Engineer: Which surface does this small helical binder cover on its target, a Fur-family ferric uptake regulator from Acidaminococcus?

Target: MLSPKELSEILKAKGMKITPQRLEVYRAFTGPEEHPTATEIYEKVRLQMPTLSFATIYQSLGFFCRLHLLQTIDVGDGVMRYDVEPRPHPHFRCEQCGKVFNLDFTYHKHLDQDVAKKTGFTIRCHQTYFLGTCRECQK

Starting binder: GKEEDEKEYKELLKQMKELKKSLKPNQKKVMDEVIKQYEKVEGNPMALEMAREFVELMKQEKDDESIMFALKTYLSRLNEIERKQ

This is the structural model for those sequences.
């Protein structure tokens, strides 16, 4: 996760500016362990900037995703979540409580090439997620 | 009140159907899911507010990637609302 100074330097090197709104959207992420939805980010940012529209939140999230400073994750429930760790890694969603976990497990980056070779498809990416019941919900 | 909200709900639904006409086939599929989910949460005040914002976003987005991102983001928000009901 980038500091405000690191973020500003990256944007400056790309000829871009960090606005107060964009900075506040990025600051809504407290670490790579959280996987907030756009609604959750909106609610957090509005505590600091009450007049901010959802359109501004949406546009800021898109901005960071296009720059590969965030990624969107899909864990099979139809709800888009955001991850401040832009490098692909596996996730788990508990089907009982809905909590999403990072997994300290191998991400098979060569899988895209293998699938493309066998199918002839152009592969843009893949995501890995697991479903089940977390330890807490098993009690 | 309720009657005014119901009229606005129907107007926003009409605008979504109008916006759909100019979409590409893969975008139309996602808009169909948006419309389906929007209907499931009829009467929810948050869904109505979000629909106003969504329609305005869709009028602004010009490229395919931005249009699809807007569609998927709004669909995700509707799915969140349905689960909380």
């Amino acid at each position: 996760m980038l500091s405000p100074k690191e973020l500003s330097e990256i944007l400056k090197a790309k000829g871009m500016k960090i606005t107060p709104q964009r900075l506040e959207v990025y600051r809504a992420f407290t670490g790579p362990e959280e996987h907030p939805t756009a609604t959750e980010i909106y609610e957090k940012v509005r505590l600091q900037m009450p007049t901010l529209s959802f359109a501004t939140i949406y546009q800021s999230l898109g901005f960071f995703c296009r720059l590969h400073l965030l990624q969107t994750i899909d864990v099979g429930d139809g709800v888009m979540r955001y991850d401040v760790e832009p490098r692909p890694h596996p996730h788990f969603r508990c089907e009982q409580c809905g909590k999403v976990f990072n997994l300290d497990f191998t991400y098979h980056k060569h899988l895209d090439q293998d699938v493309a070779k066998k199918t002839g498809f152009t592969i843009r990416c893949h995501q890995t997620y697991f479903l089940g019941t977390c330890r807490e919900c098993q009690k | 009140g309720k009657e005014e909200d119901e009229k606005e709900y129907k107007e926003l639904l009409k605008q979504m159907k109008e916006l759909k006409k100019s979409l590409k086939p893969n975008q139309k599929k996602v808009m169909d899911e948006v419309i389906k989910q929007y209907e499931k949460v009829e009467g929810n005040p948050m869904a109505l507010e979000m629909a106003r914002e969504f329609v305005e976003l869709m009028k602004q987005e010009k490229d395919d990637e931005s249009i699809m991102f807007a569609l998927k983001t709004y669909l995700s928000r509707l799915n969140e609302i349905e689960r909380k009901q």

Analyst: It covers a helical face around the target's F54 and Y58, with neighbouring loops and strands, mainly using its own third and fourth helices. All structures and outcomes here are model predictions, untested by experiment.

Engineer: What does E49A do in the binder's third helix?

Analyst: E49 has no lasting contact with the target, yet the modelled interaction gets weaker. Alanine makes none either, so the contacts don't explain the loss.

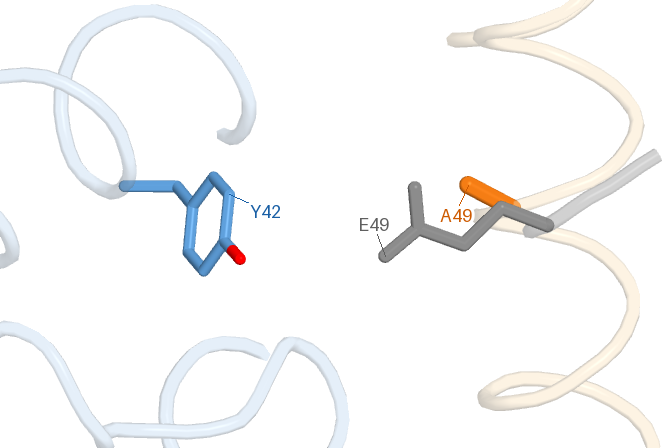
E49A near target Y42, with the old side chain gray, the new one orange and target residues blue. Here and below, any dashes link polar atoms that lie close in one sampled model; the text goes by what most predictions agree on, which may be fewer bonds.

Engineer: And Q60Y, in the same helix?

Analyst: Q60 only grazes the target's Q59. The mutant's modelled interaction is weaker, and the binder has no reliable placement. A bulky ring may fit poorly at this edge.

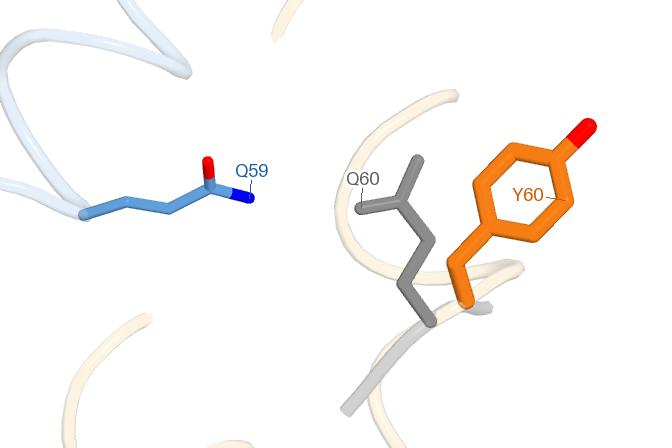
Q60Y beside target Q59.

Engineer: How does E61F+A70Q fare?

Analyst: E61, in a binder loop, hydrogen-bonds to the target's Y58, while A70, in the fourth helix, rests against Y58 and makes a backbone hydrogen bond with it. The modelled interaction gets much weaker, with no dependable pose. Both mutations may disturb the fit around Y58, but their effects can't be separated.

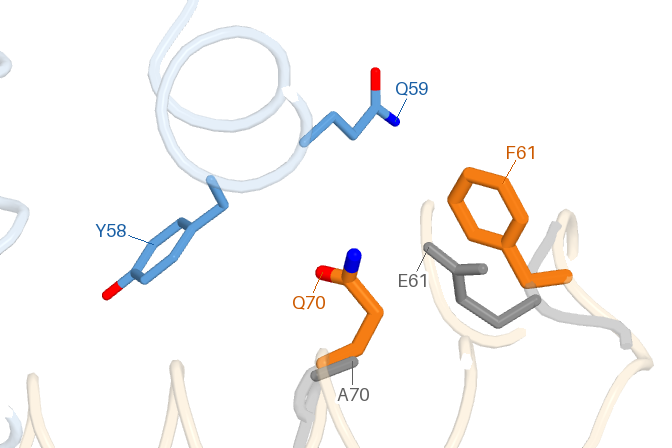
E61F+A70Q with target Y58 and Q59.

Engineer: What about D5E, in the first helix?

Analyst: D5 lies away from the target, and the modelled interaction is essentially unchanged. Glutamate keeps the charge and also stays clear of the interface. The starting design remains the running best.

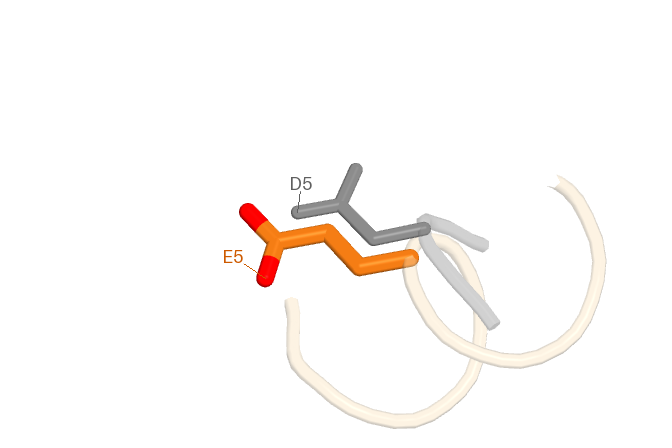
D5E, with no target residue close enough to draw.

Engineer: What happens with N79M, in the fourth helix?

Analyst: N79 lies against the target's G78 and hydrogen-bonds to its backbone. The modelled interaction becomes much weaker, and the pose is uncertain. Methionine cannot donate that side-chain hydrogen bond, which probably helps locate the binder on this loop.

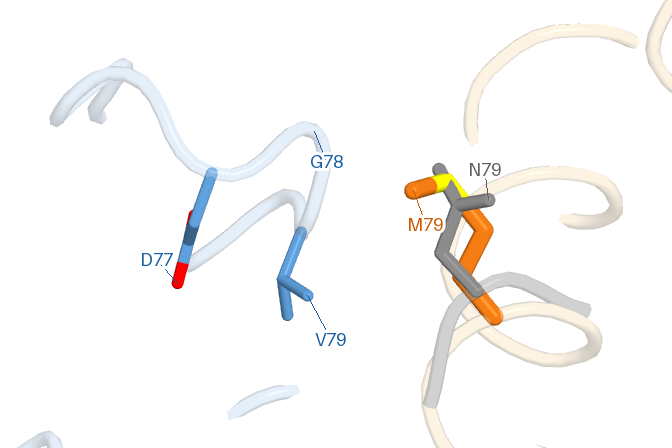
N79M beside target D77, G78 and V79.

Engineer: And S76H, one turn earlier?

Analyst: S76 nestles against the target's V79 and M80, hydrogen-bonding to the M80 backbone. Here the modelled interaction gets far weaker. No convincing pose emerges, suggesting that a histidine ring is too large for the space serine occupies.

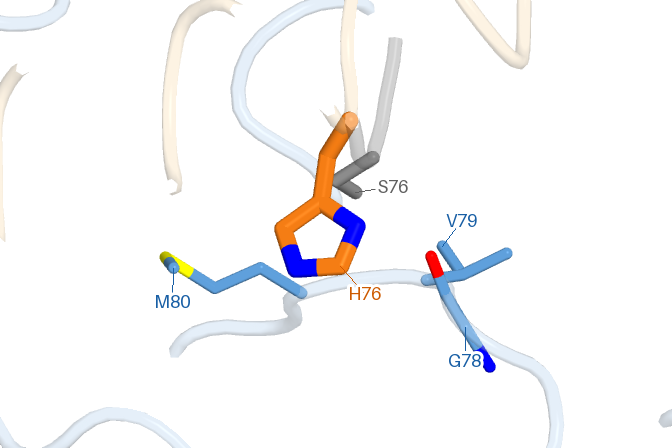
S76H with target G78, V79 and M80.

Engineer: What does S66K+R77M do?

Analyst: Both sit in the fourth helix. S66 has a backbone hydrogen bond with the target's Y58, and R77 hydrogen-bonds to T39 while leaning on F54. The modelled interaction gets stronger, making this the running best.

M77 settles against the target's A38, F54 and Y58, and K66 lies along R66 despite their like charges. Binder E49 gains a hydrogen bond to Y42 and a salt bridge to R46, and binder M50 meets Y42, although the E61 bond to Y58 and the T73 contact with F54 disappear. Methionine plausibly suits this nonpolar patch, but neither mutation can be credited alone.

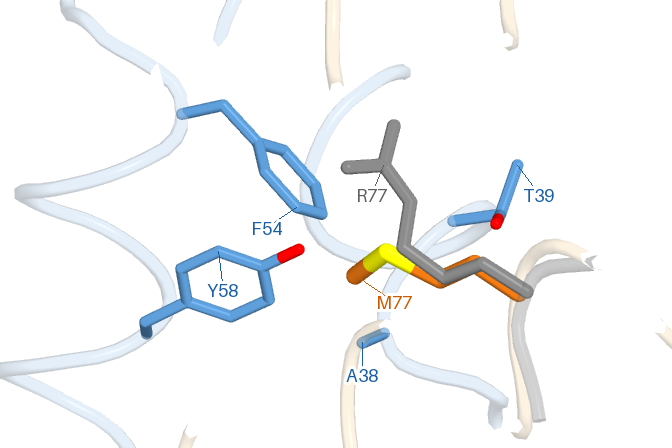
R77M with target A38, T39, F54 and Y58.

Engineer: On that new background, how does F69L+Y74F do?

Analyst: In the fourth helix, F69 covers the target's L61, G62 and Y82, and Y74 touches Y58. The pair makes the modelled interaction weaker. L69 contacts Y58 instead, F74 just brushes F54, and binder L57 and K66 lose their contacts with Q59 and R66. Leucine may cover less surface than the ring, though the missing tyrosine hydroxyl could also matter.

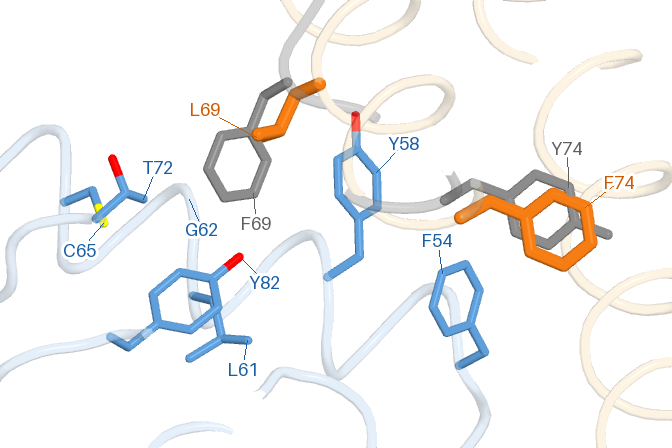
F69L+Y74F with target residues including F54, Y58, L61, G62 and Y82.

Engineer: And M50I, back in the third helix?

Analyst: M50 sits against the target's Y42 and F54. The modelled interaction stays about the same. Isoleucine reaches the same rings, so either nonpolar shape seems acceptable. The running best keeps methionine.

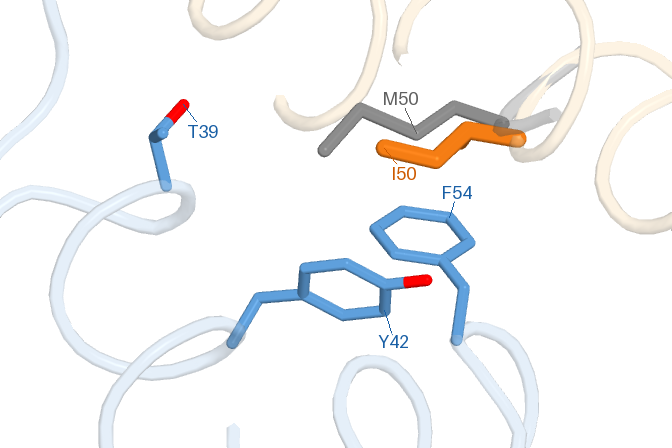
M50I with target T39, Y42 and F54.

Engineer: What comes of F69Q+M77W?

Analyst: F69 still spans the target's L61, G62 and Y82, and M77 contacts A38, F54 and Y58. This mutant's modelled interaction is much weaker. Q69 shifts to Y58, while W77 touches F54 and T39, hydrogen-bonding to the latter, but misses A38 and Y58. Binder L57 and K66 again lose contacts. Poorer nonpolar coverage at either position could be responsible.

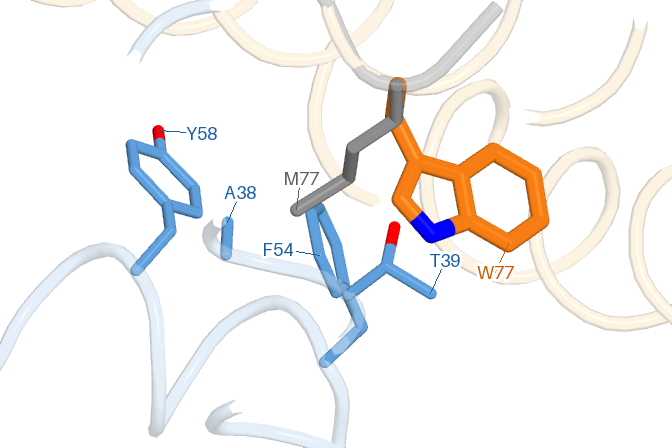
M77W with target A38, T39, F54 and Y58.

Engineer: What about A70L?

Analyst: In the running best, A70 no longer touches the target consistently. With leucine the modelled interaction gets stronger, and the mutation is carried forward. L70 reaches the target's F54 and Y58, probably filling space that alanine leaves empty. That apparently outweighs binder N79 no longer resting against G78.

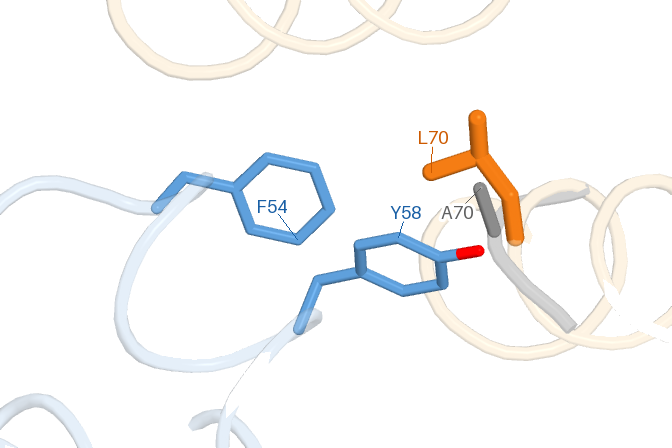
A70L with target F54 and Y58.

Engineer: How does R83I+K84L fare, near the binder's end?

Analyst: R83 hydrogen-bonds to the backbone of the target's D77, and K84 forms a salt bridge with E43. The modelled interaction weakens. I83 merely skims D77 and V79, and L84 finds no regular partner. This acidic rim seems to prefer basic side chains, though either loss could dominate.

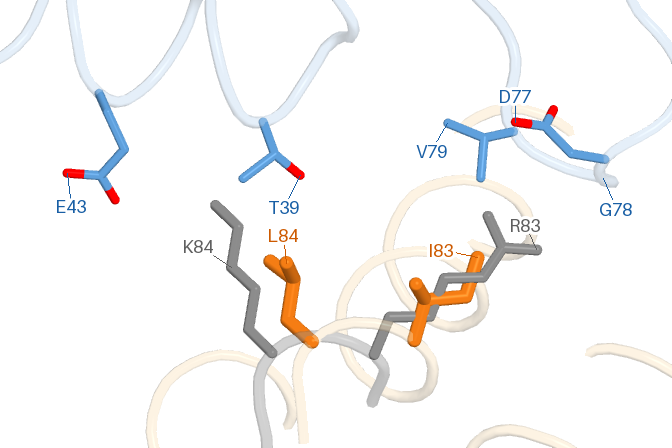
R83I+K84L with target residues including E43, D77 and V79.

Engineer: And E61L+E80Y?

Analyst: E61 now only brushes the target's Y58. E80, in the fourth helix, lies against T37 and T39 and hydrogen-bonds to both. The modelled interaction gets weaker.

L61 rests on Y58, and Y80 still touches the threonines but hydrogen-bonds to E40 instead. Binder M46 and L57 gain contacts with E43 and F54, while K66 stops resting on R66. The threonine hydrogen bonds may be worth more than the added contact, but L61 could share the blame.

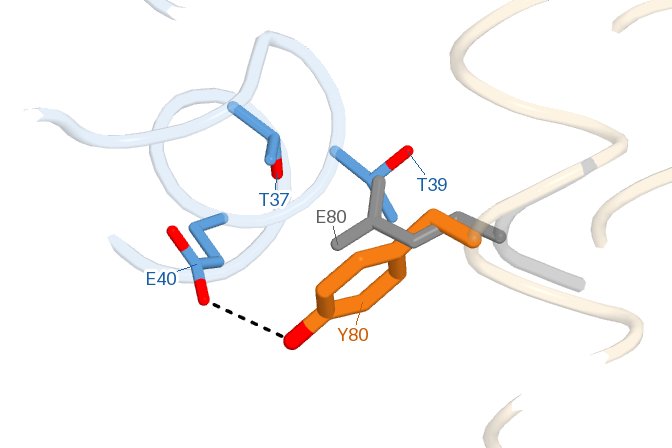
E80Y with target T37, T39 and E40.

Engineer: What does L57W+K66D do?

Analyst: L57, in the third helix, contacts the target's A55 and Y58. K66 has a backbone hydrogen bond with Y58 and lies along the similarly charged R66. The result is a weaker modelled interaction. W57 trades A55 for Q59, and D66 forms a salt bridge with R66 but lacks the Y58 bond. Pairing opposite charges is not enough here, though tryptophan's bulk might mask a benefit.

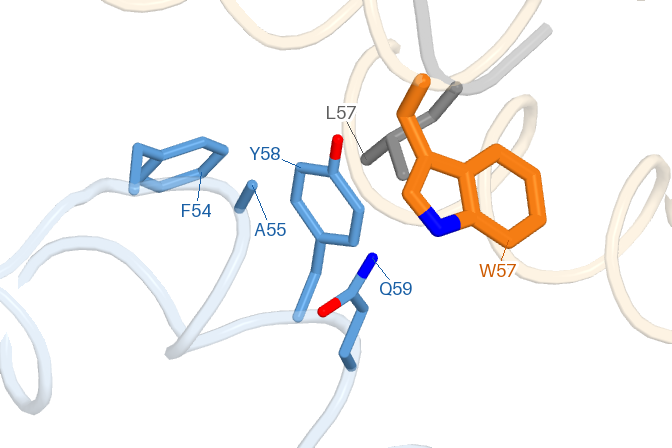
L57W with target F54, A55, Y58 and Q59.

Engineer: What happens with T73V, in the middle of the fourth helix?

Analyst: T73 lightly touches the target's A38, F54, Y58, M80 and Y82. The modelled interaction gets stronger, and this becomes the running best. V73 sits against F54, binder L57 reaches F54 too, F69 meets M80, and E61 regains its hydrogen bond to Y58. Swapping a hydroxyl for a methyl group keeps the shape and probably suits these largely nonpolar surroundings.

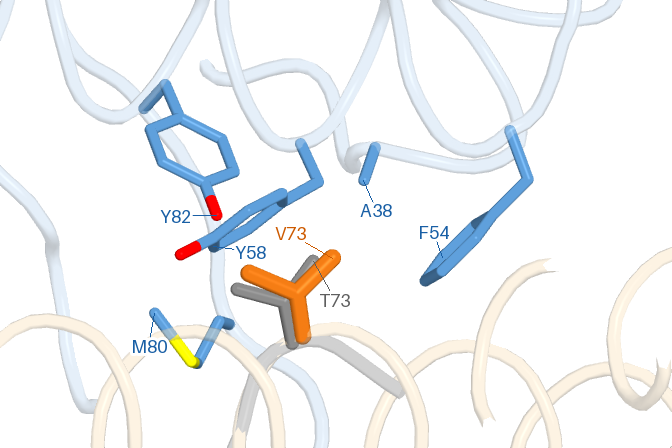
T73V with target A38, F54, Y58, M80 and Y82.

Engineer: And K66L?

Analyst: K66 retains its backbone hydrogen bond with the target's Y58 and remains close to R66. The modelled interaction gets far weaker. L66 touches R66, but the Y58 bonds from binder positions 61 and 66 vanish, and L57 and L70 leave F54. New contacts with the target's Y42, D77 and V79 don't compensate. The binder seems to shift off the aromatic patch, although the contacts don't reveal why lysine holds it there.

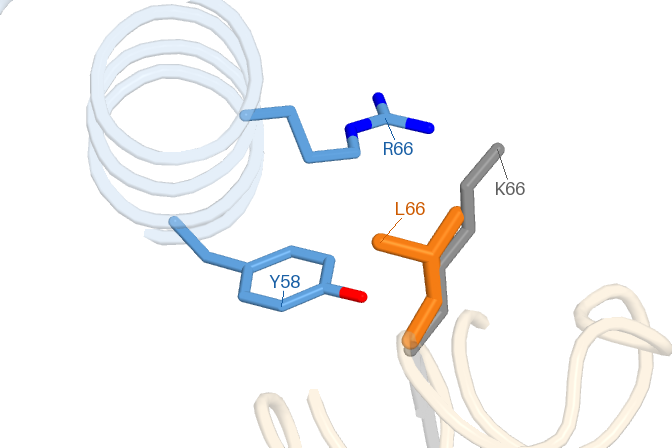
K66L with target Y58 and R66.

Engineer: How about E53A+M77F?

Analyst: E53, in the third helix, lies against the target's S53 and F54 and hydrogen-bonds to the backbone of F54 and A55. M77 now contacts A38, T39, Y42 and F54. Together the mutations make the modelled interaction much weaker.

A53 touches only A55, and F77 only T39. Binder L57 and L70 lose F54 and E61 loses its Y58 bond, despite gains at the target's Y42, V79 and M80. Alanine cannot replace the carboxylate's hydrogen bonds, and a rigid ring may fit worse than flexible methionine. Either could drive the loss.

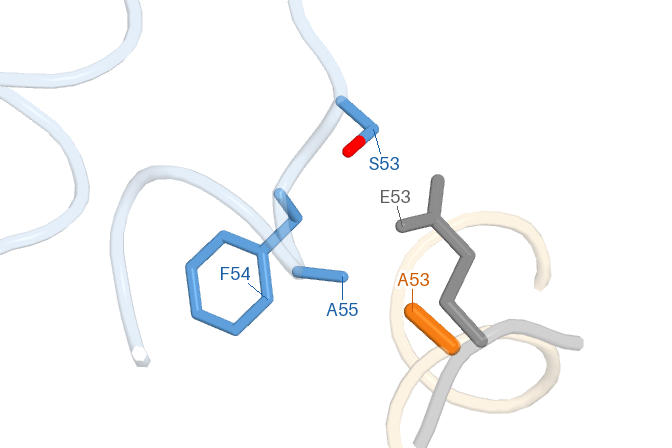
E53A with target S53, F54 and A55.

Engineer: Which design comes out best overall?

Analyst: The one carrying S66K+A70L+T73V+M77 in place of R77. Its modelled interaction is much stronger than the starting design's, and its interface is predicted with confidence.

Final binder: GKEEDEKEYKELLKQMKELKKSLKPNQKKVMDEVIKQYEKVEGNPMALEMAREFVELMKQEKDDEKIMFLLKVYLSMLNEIERKQ

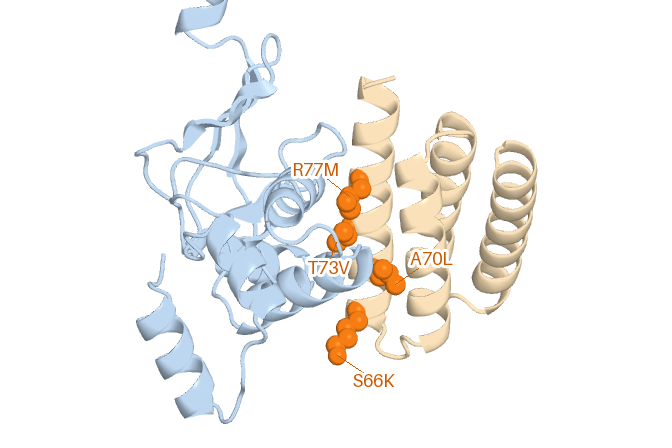
The whole final complex, with the target pale blue, the binder pale orange and side chains that differ from the start as orange spheres.

Engineer: So what does this target want from a binder?

Analyst: The predictions favor nonpolar coverage of the target's F54 and Y58, supplied by binder M50, L57, F69, L70, V73, Y74 and M77. The clearest evidence supports leucine at 70 and valine at 73, each changed alone. Position 50 accepts methionine or isoleucine, while paired mutations suggest keeping a ring at 69 and a flexible nonpolar chain at 77.

Around that core, they favor polar partners. Binder S76, N79 and R83 hydrogen-bond to the backbone of the target loop from D77 to M80, and E53 to that of F54 and A55. Binder E61 bonds to Y58 and E80 to T37 and T39, while E49 and K84 form salt bridges with R46 and E43. Lysine is favored over leucine at 66, even beside the target's arginine.

They argue against bulky rings at binder positions 60 and 76, and probably 57 and 77, and against trading the rim's hydrogen bonds and salt bridges for nonpolar contact.